Alkylmercury lyase is a bacterial enzyme that breaks carbon–mercury bonds, and the target here was a version from Actinomycetes, possibly just one domain of it.

Target sequence: MRAQLLYFDGCPNWHVADARLREALRMVGSDAKVERVLITTQEQAEHWAFHGSPSLLLDGQDPFAQPGAPVGLSCRLYRTANGVAGSPTMEELVAAIQSASSPQLAENGPQPTRAIRRSRRRSAPLSPL

The site consisted mostly of loops. One patch ran from the target's Phe8 to Asn13, and a longer stretch ran from Pro70 to Arg79, with Val84 and Ala85 nearby. The starting design was a helical minibinder of 63 residues.

Starting binder: QETLEELFRRFRKKFGVPKPREFFENQLAQAGSEEEVERVLAGSETMRRFFRQYVALRRREAQ

This is the structural model for those sequences.
């Protein structure tokens, strides 16, 4: 699993998210390494589809994405069980990591097809870097 | 004595944010109060100072 922390220096909550993400990975027994990606320009924010600092990508996908979230240099706020915060909770990070790491299995019903879709690397912007 | 335009120029230069008013107003809208924005920004005194200056100048313009 690939874990990326996208951040903007103007928004300090990425420090909290970085520490929580590393601990959450340890708690689930993942050996994934956290890659930090600094966003400093609007052009970079657009390239990364950056919804504000901090953002997390697990295998190129933001597990906390909201429909219509703006892309840009901003401080991202999370609505958590503990109120408005600058980072997901530890529990939310653990759940996101486990969901991204788990094989997708439907219920114990018949498994009629495993359609082959070639949509790999669609979780990151395909536009040139 | 500083205007909002001057504050925004300094903010853009420091952080590269192209639309500072939208930045600050989005923070207020998401947090629901000035106090909560201050709490969320606790890790950066520079950003907190810009935010306080924005709020003060915003109030002055509203009269």
């Amino acid at each position: 699993m690939r874990a990326q922390l996208l951040y903007f220096d103007g928004c300090p909550n990425w420090h909290v998210a970085d520490a929580r993400l590393r601990e959450a990975l340890r708690m689930v027994g993942s050996d994934a390494k956290v890659e930090r990606v600094l966003i400093t320009t609007q052009e970079q924010a657009e390239h990364w589809a950056f919804h504000g600092s901090p953002s997390l990508l697990l295998d190129g996908q933001d597990p906390f994405a909201q429909p219509g979230a703006p892309v840009g240099l901003s401080c991202r706020l999370y609505r958590t069980a503990n109120g408005v915060a600058g980072s997901p909770t530890m529990e939310e990070l653990v759940a996101a990591i486990q969901s991204a790491s788990s094989p997708q299995l439907a219920e114990n019903g018949p498994q009629p097809t495993r359609a082959i879709r070639r949509s790999r690397r669609r979780s990151a912007p395909l536009s040139p870097l | 004595q500083e205007t909002l335009e001057e504050l925004f120029r300094r903010f853009r230069k420091k952080f590269g944010v192209p639309k500072p008013r939208e930045f600050f107003e989005n923070q207020l809208a998401q947090a629901g109060s000035e106090e909560e924005v201050e709490r969320v920004l606790a890790g950066s005194e520079t950003m907190r100072r810009f935010f306080r200056q924005y709020v003060a100048l915003r109030r002055r313009e509203a009269q």

The binder's Phe15, Val17, Ser44 and Met47 lay against the first patch, while its Phe23, Gln27 and Gln30 followed the longer stretch, and its Val40 touched both. All structures and binding effects described here were computed, and none was observed in an experiment. Each variant was built on the current lead, the best design up to that point, and compared with it.

The first variant put leucine in place of both Phe15 and Ala31 in the binder, and predicted affinity was far lower. Phe15, in the first helix, had rested on the target's Phe8 and Gly10, while Ala31, in a loop, had only grazed its Leu77. The variant had no reliable bound position, and either swap could have been responsible.

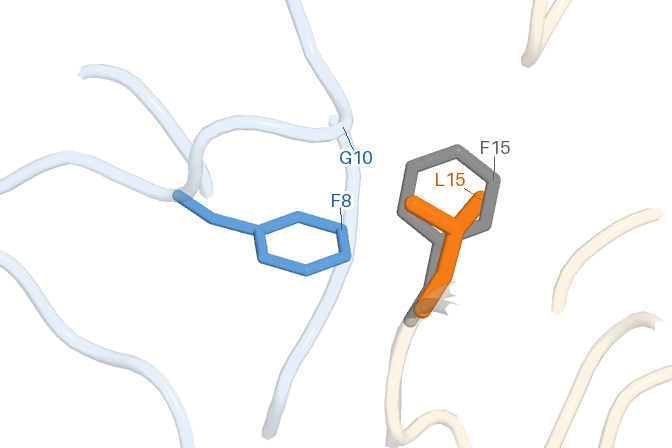
Leucine in place of Phe15, laid onto the earlier pose near the target's Phe8 and Gly10, with the old side chain gray, the new one orange and target residues blue. Throughout, dashed lines are the polar contacts of just the one model drawn; only those that persist from model to model count as bonds in the text.

Tyrosine in place of the binder's Phe23 was predicted to weaken binding greatly. From the second helix, Phe23 had packed against the target's Leu73, Ser74 and Cys75. Tyrosine adds only a hydroxyl, yet no dependable complex emerged. The spot may lack room for the extra group or a partner for it to hydrogen-bond with.

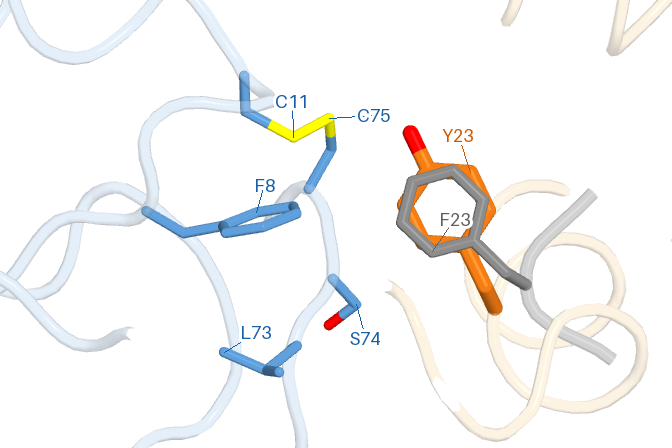
Tyrosine in place of Phe23, with the target's Phe8, Cys11, Leu73, Ser74 and Cys75.

With tryptophan in place of Gln30, also in the binder's second helix, the modelled interaction got weaker. The glutamine had touched the target's Leu77 and made a backbone hydrogen bond to Arg79. Tryptophan kept the Leu77 contact, bonded to that residue's backbone and reached the target's Gln66, but the Arg79 bond was gone. The bulky ring may have fitted the loop less well than a slender polar chain.

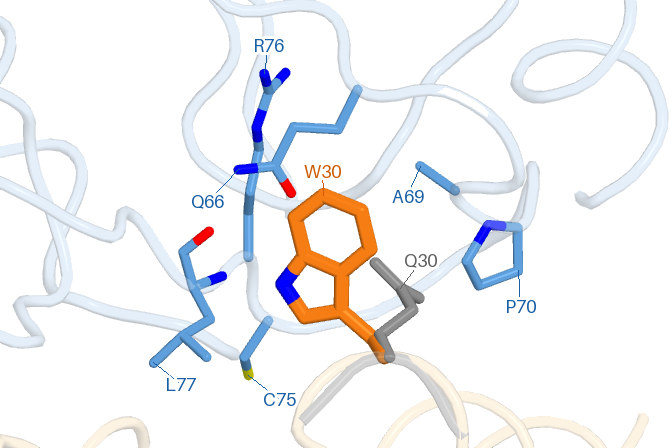
Tryptophan in place of Gln30, the old binder laid onto the new pose, near the target's Gln66, Cys75, Arg76 and Leu77.

Tryptophan in place of the binder's Phe23 lowered predicted affinity. The phenyl ring's fit against the target's Leu73 to Cys75 gave way to an uncertain pose. As with tyrosine, being aromatic was not enough, which suggested that the ring's size and shape mattered.

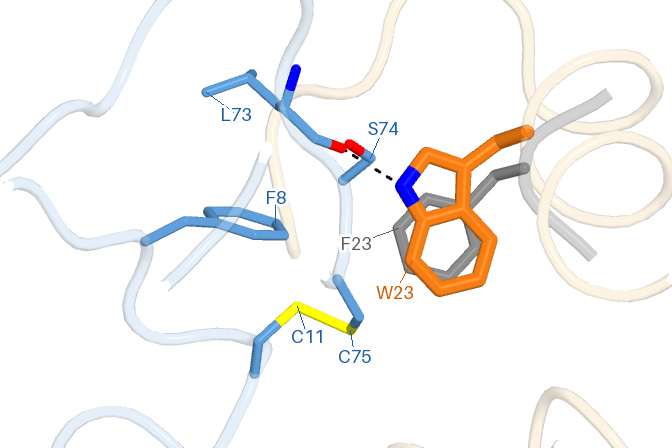
Tryptophan in place of Phe23, with the target's Phe8, Cys11, Leu73, Ser74 and Cys75.

Lysine in place of the binder's Gly43 left the modelled interaction about the same. This loop glycine had just brushed the target's Pro12, and lysine's long chain lay against it more fully. Elsewhere, the binder's Gln30 lost its bond to the target's Arg79. The added contact brought no net gain, so the starting design remained the current lead.

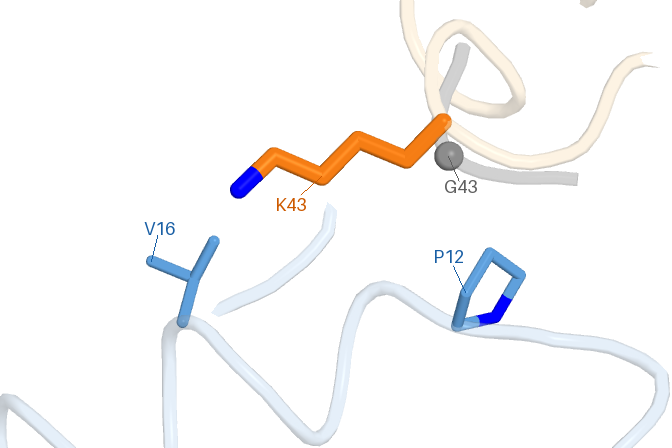
Lysine in place of Gly43, beside the target's Pro12 and Val16.

The next variant combined asparagine in place of the binder's Phe23 with leucine in place of its Val40, and the modelled interaction got much weaker. Val40, in the third helix, had packed on the target's Leu77 and made a backbone hydrogen bond to Asn13. No trustworthy pose remained. Trading a nonpolar ring for a small amide was a plausible cause, though the larger leucine may also have contributed.

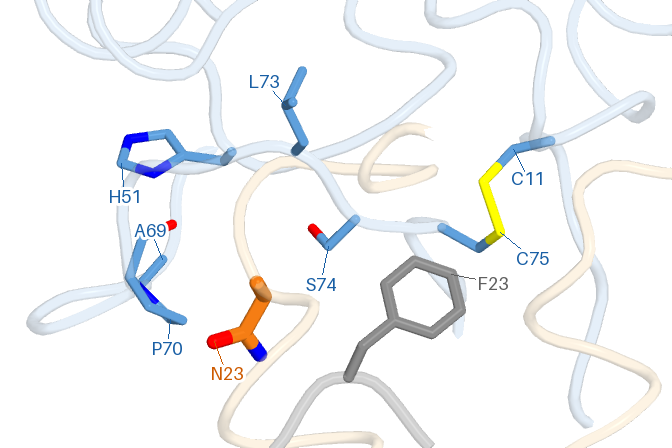
Asparagine in place of Phe23, laid onto the earlier pose, near the target's Cys11, His51, Leu73, Ser74 and Cys75.

Phenylalanine in place of the binder's Val17 was predicted to weaken binding. The valine sat in a loop and touched the target's Phe8 and Leu73. Both residues are hydrophobic, but the variant could not be placed with confidence, perhaps because the ring was too large for the space valine had filled.

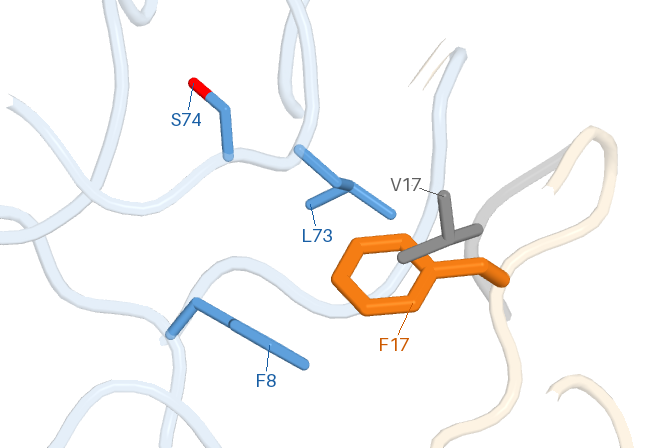
Phenylalanine in place of Val17, near the target's Phe8, Leu73 and Ser74.

Predicted affinity was far lower with tryptophan in place of the binder's Phe23 and aspartate in place of its Ser44. The loop serine had rested on the target's Pro12, and the variant had no well-defined pose. Tryptophan alone had cost less, hinting that a charge beside the nonpolar proline added a penalty, although aspartate was never tried by itself.

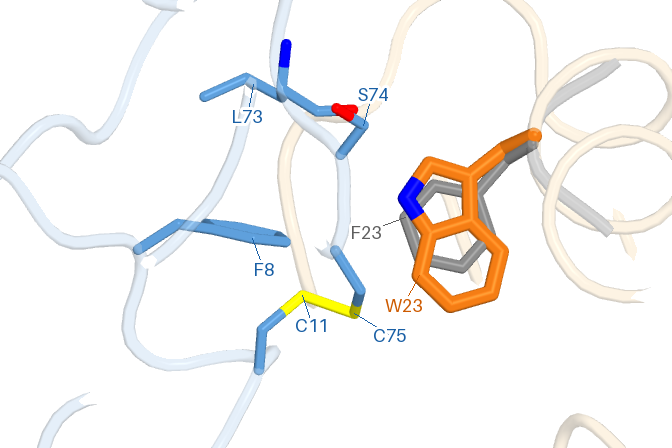
Tryptophan in place of Phe23, laid onto the earlier pose, with the target's Phe8, Cys11, Leu73, Ser74 and Cys75.

With tyrosine in place of the binder's Phe15, the modelled interaction got stronger. The ring still lay on the target's Phe8 and Gly10, and the binder's Phe23 now reached the target's Phe8 too, while Gln30 lost its bond to Arg79. No hydrogen bond from the new hydroxyl to the target appeared, so the gain may have come from a small adjustment in packing. This variant became the current lead.

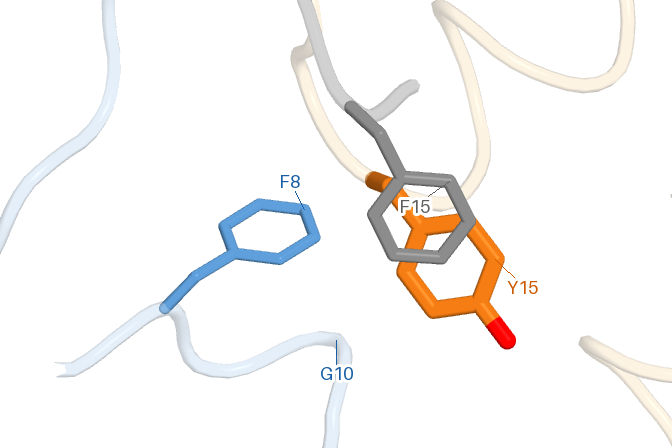
Tyrosine in place of Phe15, with the target's Phe8 and Gly10.

Lysine in place of the binder's Glu22, together with tyrosine in place of its Glu36, gave lower predicted affinity. Position 22 had no lasting contact with the target before or after, and position 36, in the third helix, lost its faint touch on the target's Val84. The pair made the binder more positive, but the contacts did little to explain the result.

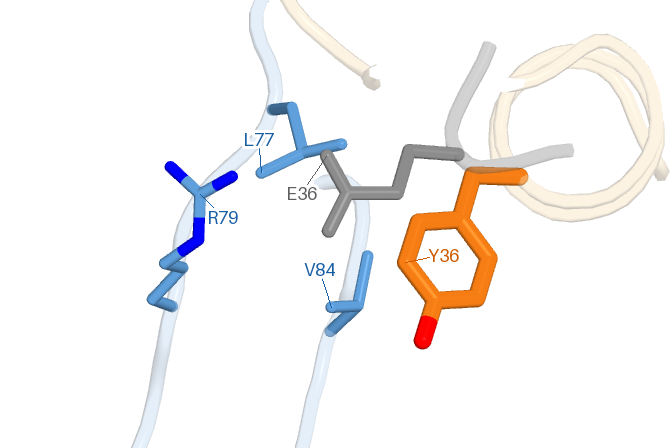
Tyrosine in place of Glu36, near the target's Leu77, Arg79 and Val84.

Glutamine in place of the binder's Met47 was predicted to weaken binding sharply. From the fourth helix, methionine had covered the target's Gly10. The binder shifted, leaving glutamine against the target's Cys75, and although the binder's Val40 picked up Val84, its Gln27 lost a hydrogen bond to the Cys75 backbone. Methionine's nonpolar chain probably helped seat the binder in a way that an amide of similar length could not.

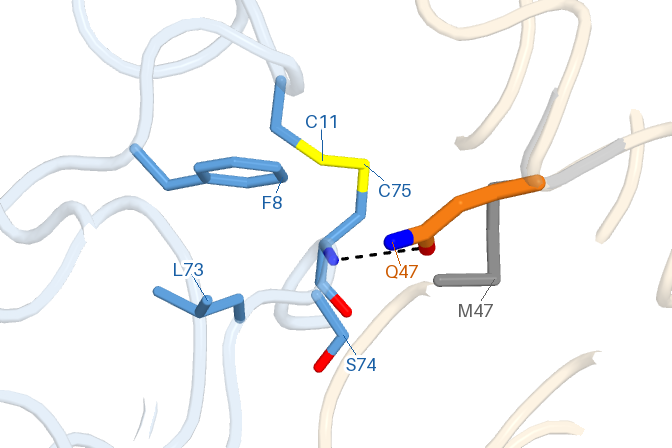
Glutamine in place of Met47, the old binder laid onto the new pose, with the target's Phe8, Cys11, Leu73, Ser74 and Cys75.

Aspartate in place of the binder's Glu36 made no real difference to predicted affinity. The shorter acid kept the charge and still only skimmed the target's Val84. The binder's Gln30 regained its bond to the target's Arg79, and Val40 touched Ala85, but neither was enough to displace the current lead.

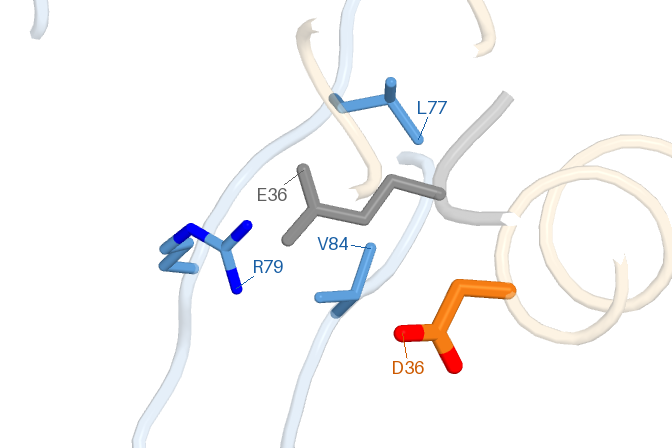
Aspartate in place of Glu36, near the target's Leu77, Arg79 and Val84.

Arginine in place of the binder's Gly32 made the modelled interaction much stronger. The loop glycine had made no consistent contact, whereas arginine lay against the target's Arg79. The binder's Gln30 recovered its backbone bond to that residue, and its Glu36 settled onto Val84. Like charges repel, so the benefit more likely came from the added packing or from stiffening a flexible loop. Carrying Tyr15 and Arg32, this variant became the current lead.

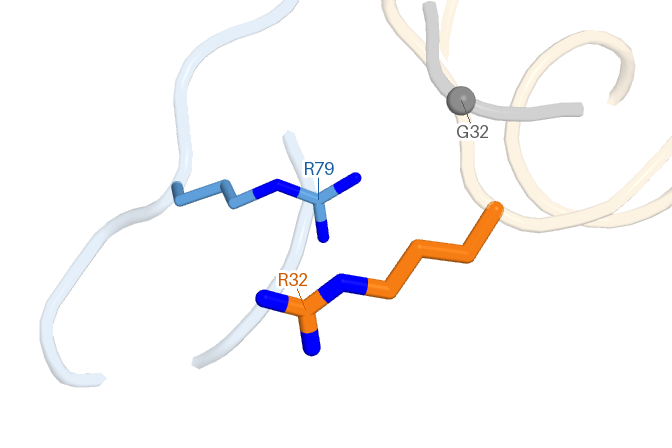
Arginine in place of Gly32, beside the target's Arg79.

With glutamate in place of the binder's Phe23, predicted affinity fell a long way. In the current lead, the ring was nestled against the target's Phe8, Leu73 and Ser74, and without it there was no convincing bound arrangement. A carboxylate is costly to remove from water and probably made a poor match for these largely nonpolar surroundings.

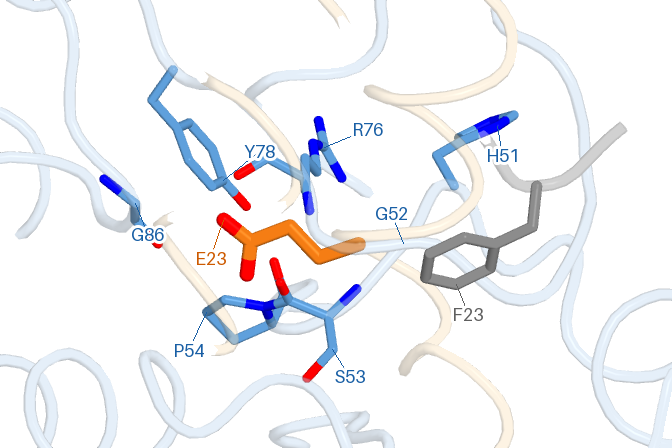
Glutamate in place of Phe23, laid onto the earlier pose, with target residues including His51, Ser53, Pro54, Arg76 and Tyr78.

Isoleucine in place of the binder's Tyr15 left predicted affinity essentially unchanged. It kept the contact with the target's Phe8 but not Gly10, while the binder's Gln30 gained a hydrogen bond to the target's Cys75 backbone. An aromatic ring therefore seemed dispensable here, at least with Arg32 present. The current lead kept its tyrosine.

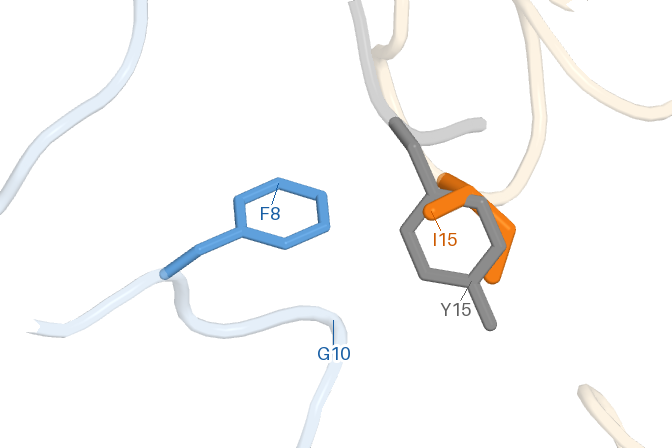
Isoleucine in place of Tyr15, with the target's Phe8 and Gly10.

Alanine in place of the binder's Pro18 and methionine in place of its Gln27 were together predicted to strengthen binding. The loop proline had lightly touched the target's Gln42 and Leu73, and alanine made no steady contact. Methionine still packed on the target's Cys75 but could not keep glutamine's hydrogen bond to its backbone.

The binder's Gln30 now bonded to that backbone instead, its Asn26 bonded to the backbone of Leu73, and its Phe23 gained the Cys75 contact that Val40 lost. The second helix may have settled more snugly along the target loop, though neither swap could be credited alone. Both were carried forward in the current lead.

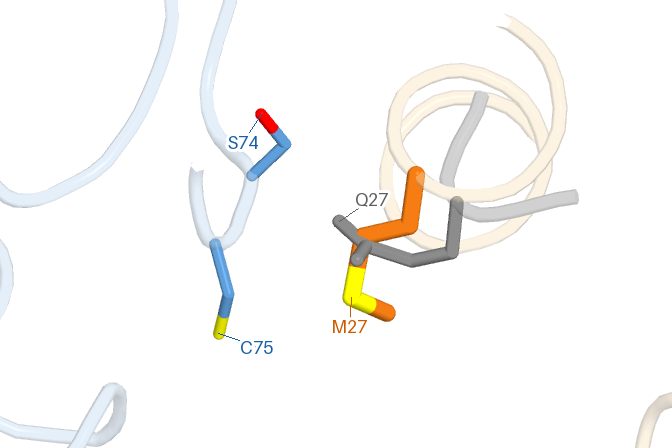
Methionine in place of Gln27, with the target's Ser74 and Cys75.

Glutamate in place of the binder's Arg32 had little effect on the modelled interaction. It too lay against the target's Arg79. Elsewhere, the binder's Phe23 gained a backbone bond to the target's Ser74, and Asn26 lost its bond to Leu73. Since opposite charges did about equally well, the advantage over glycine probably came from having a substantial side chain here. Arg32 stayed.

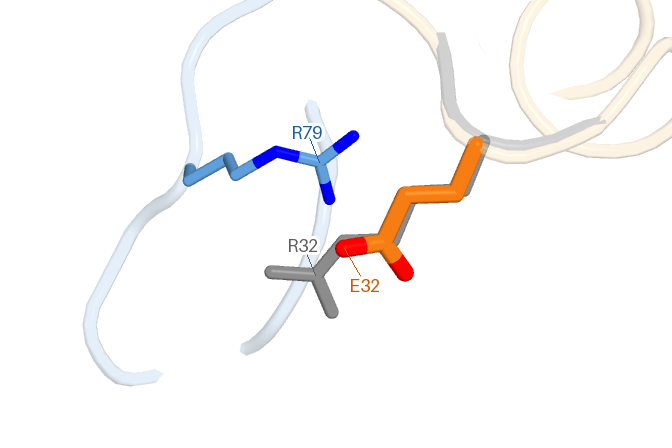
Glutamate in place of Arg32, beside the target's Arg79.

Predicted affinity held steady with proline in place of the binder's Val40. Like valine, proline packed on the target's Leu77 and Ala85 and kept the backbone bond to Asn13, and the binder's Met27 additionally touched Ser74. Either compact nonpolar residue appeared to serve, and the current lead retained valine.

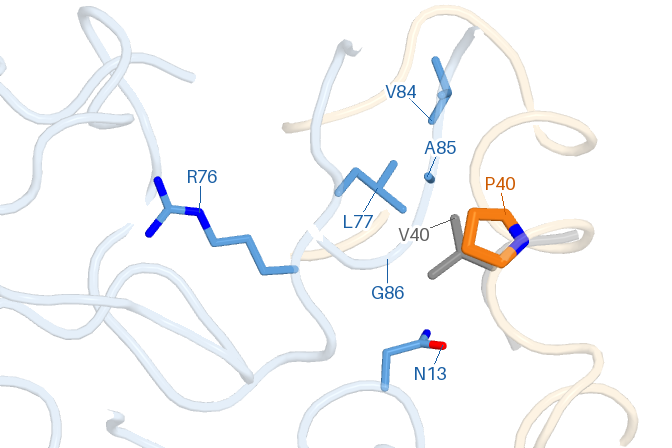
Proline in place of Val40, with the target's Asn13, Arg76, Leu77, Val84, Ala85 and Gly86.

With valine in place of the binder's Phe23 and threonine in place of its Val40, the modelled interaction got weaker. Phenylalanine had spanned the target's Phe8, Cys11, Leu73, Ser74 and Cys75, but valine reached only Leu73. Threonine preserved the contacts at position 40. That pointed to the lost ring as the likelier cause, though the swaps were not tested separately.

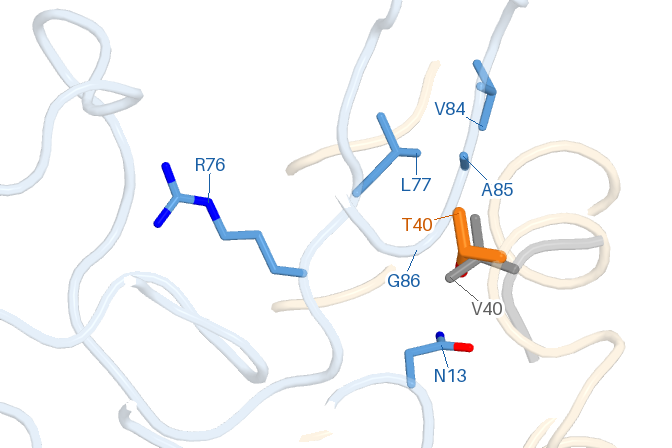
Threonine in place of Val40, with the target's Asn13, Arg76, Leu77, Val84, Ala85 and Gly86.

The best design overall carried tyrosine in place of Phe15, alanine in place of Pro18, methionine in place of Gln27 and arginine in place of Gly32. Its predicted affinity was far higher than that of the starting design, and its interface was modelled with confidence.

Final binder: QETLEELFRRFRKKYGVAKPREFFENMLAQARSEEEVERVLAGSETMRRFFRQYVALRRREAQ

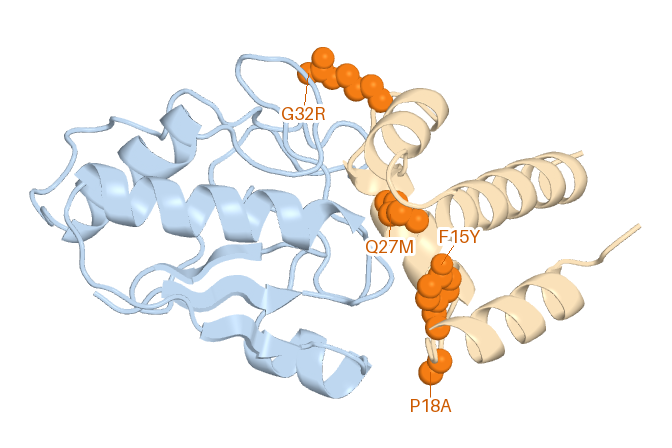
The whole final complex, with the target pale blue, the binder pale orange and the side chains that differ from the start as orange spheres.

For this target, the predictions favored a nonpolar center built around the binder's Phe23, set against the target's Phe8, Cys11 and Leu73 to Cys75. Every variant that replaced it fared worse. Around it, they favored tyrosine or isoleucine at binder position 15 on the target's Phe8, valine at 17 beside Leu73, methionine at 47 over Gly10, and valine or proline at 40 against Leu77 and Ala85.

Along the target's long loop, the preferred binder used Asn26 and Gln30 to hydrogen-bond with the backbone, and Met27, which arrived together with Ala18, to cover Cys75. Beside the target's Arg79, a long side chain of either charge at binder position 32 was favored over glycine, and the binder's Glu36 formed a salt bridge with Arg79 in the final model. The predictions argued against bulky rings at binder positions 17 and 30, a polar amide at 47 and, most consistently, any of the larger, smaller or charged replacements tried for Phe23.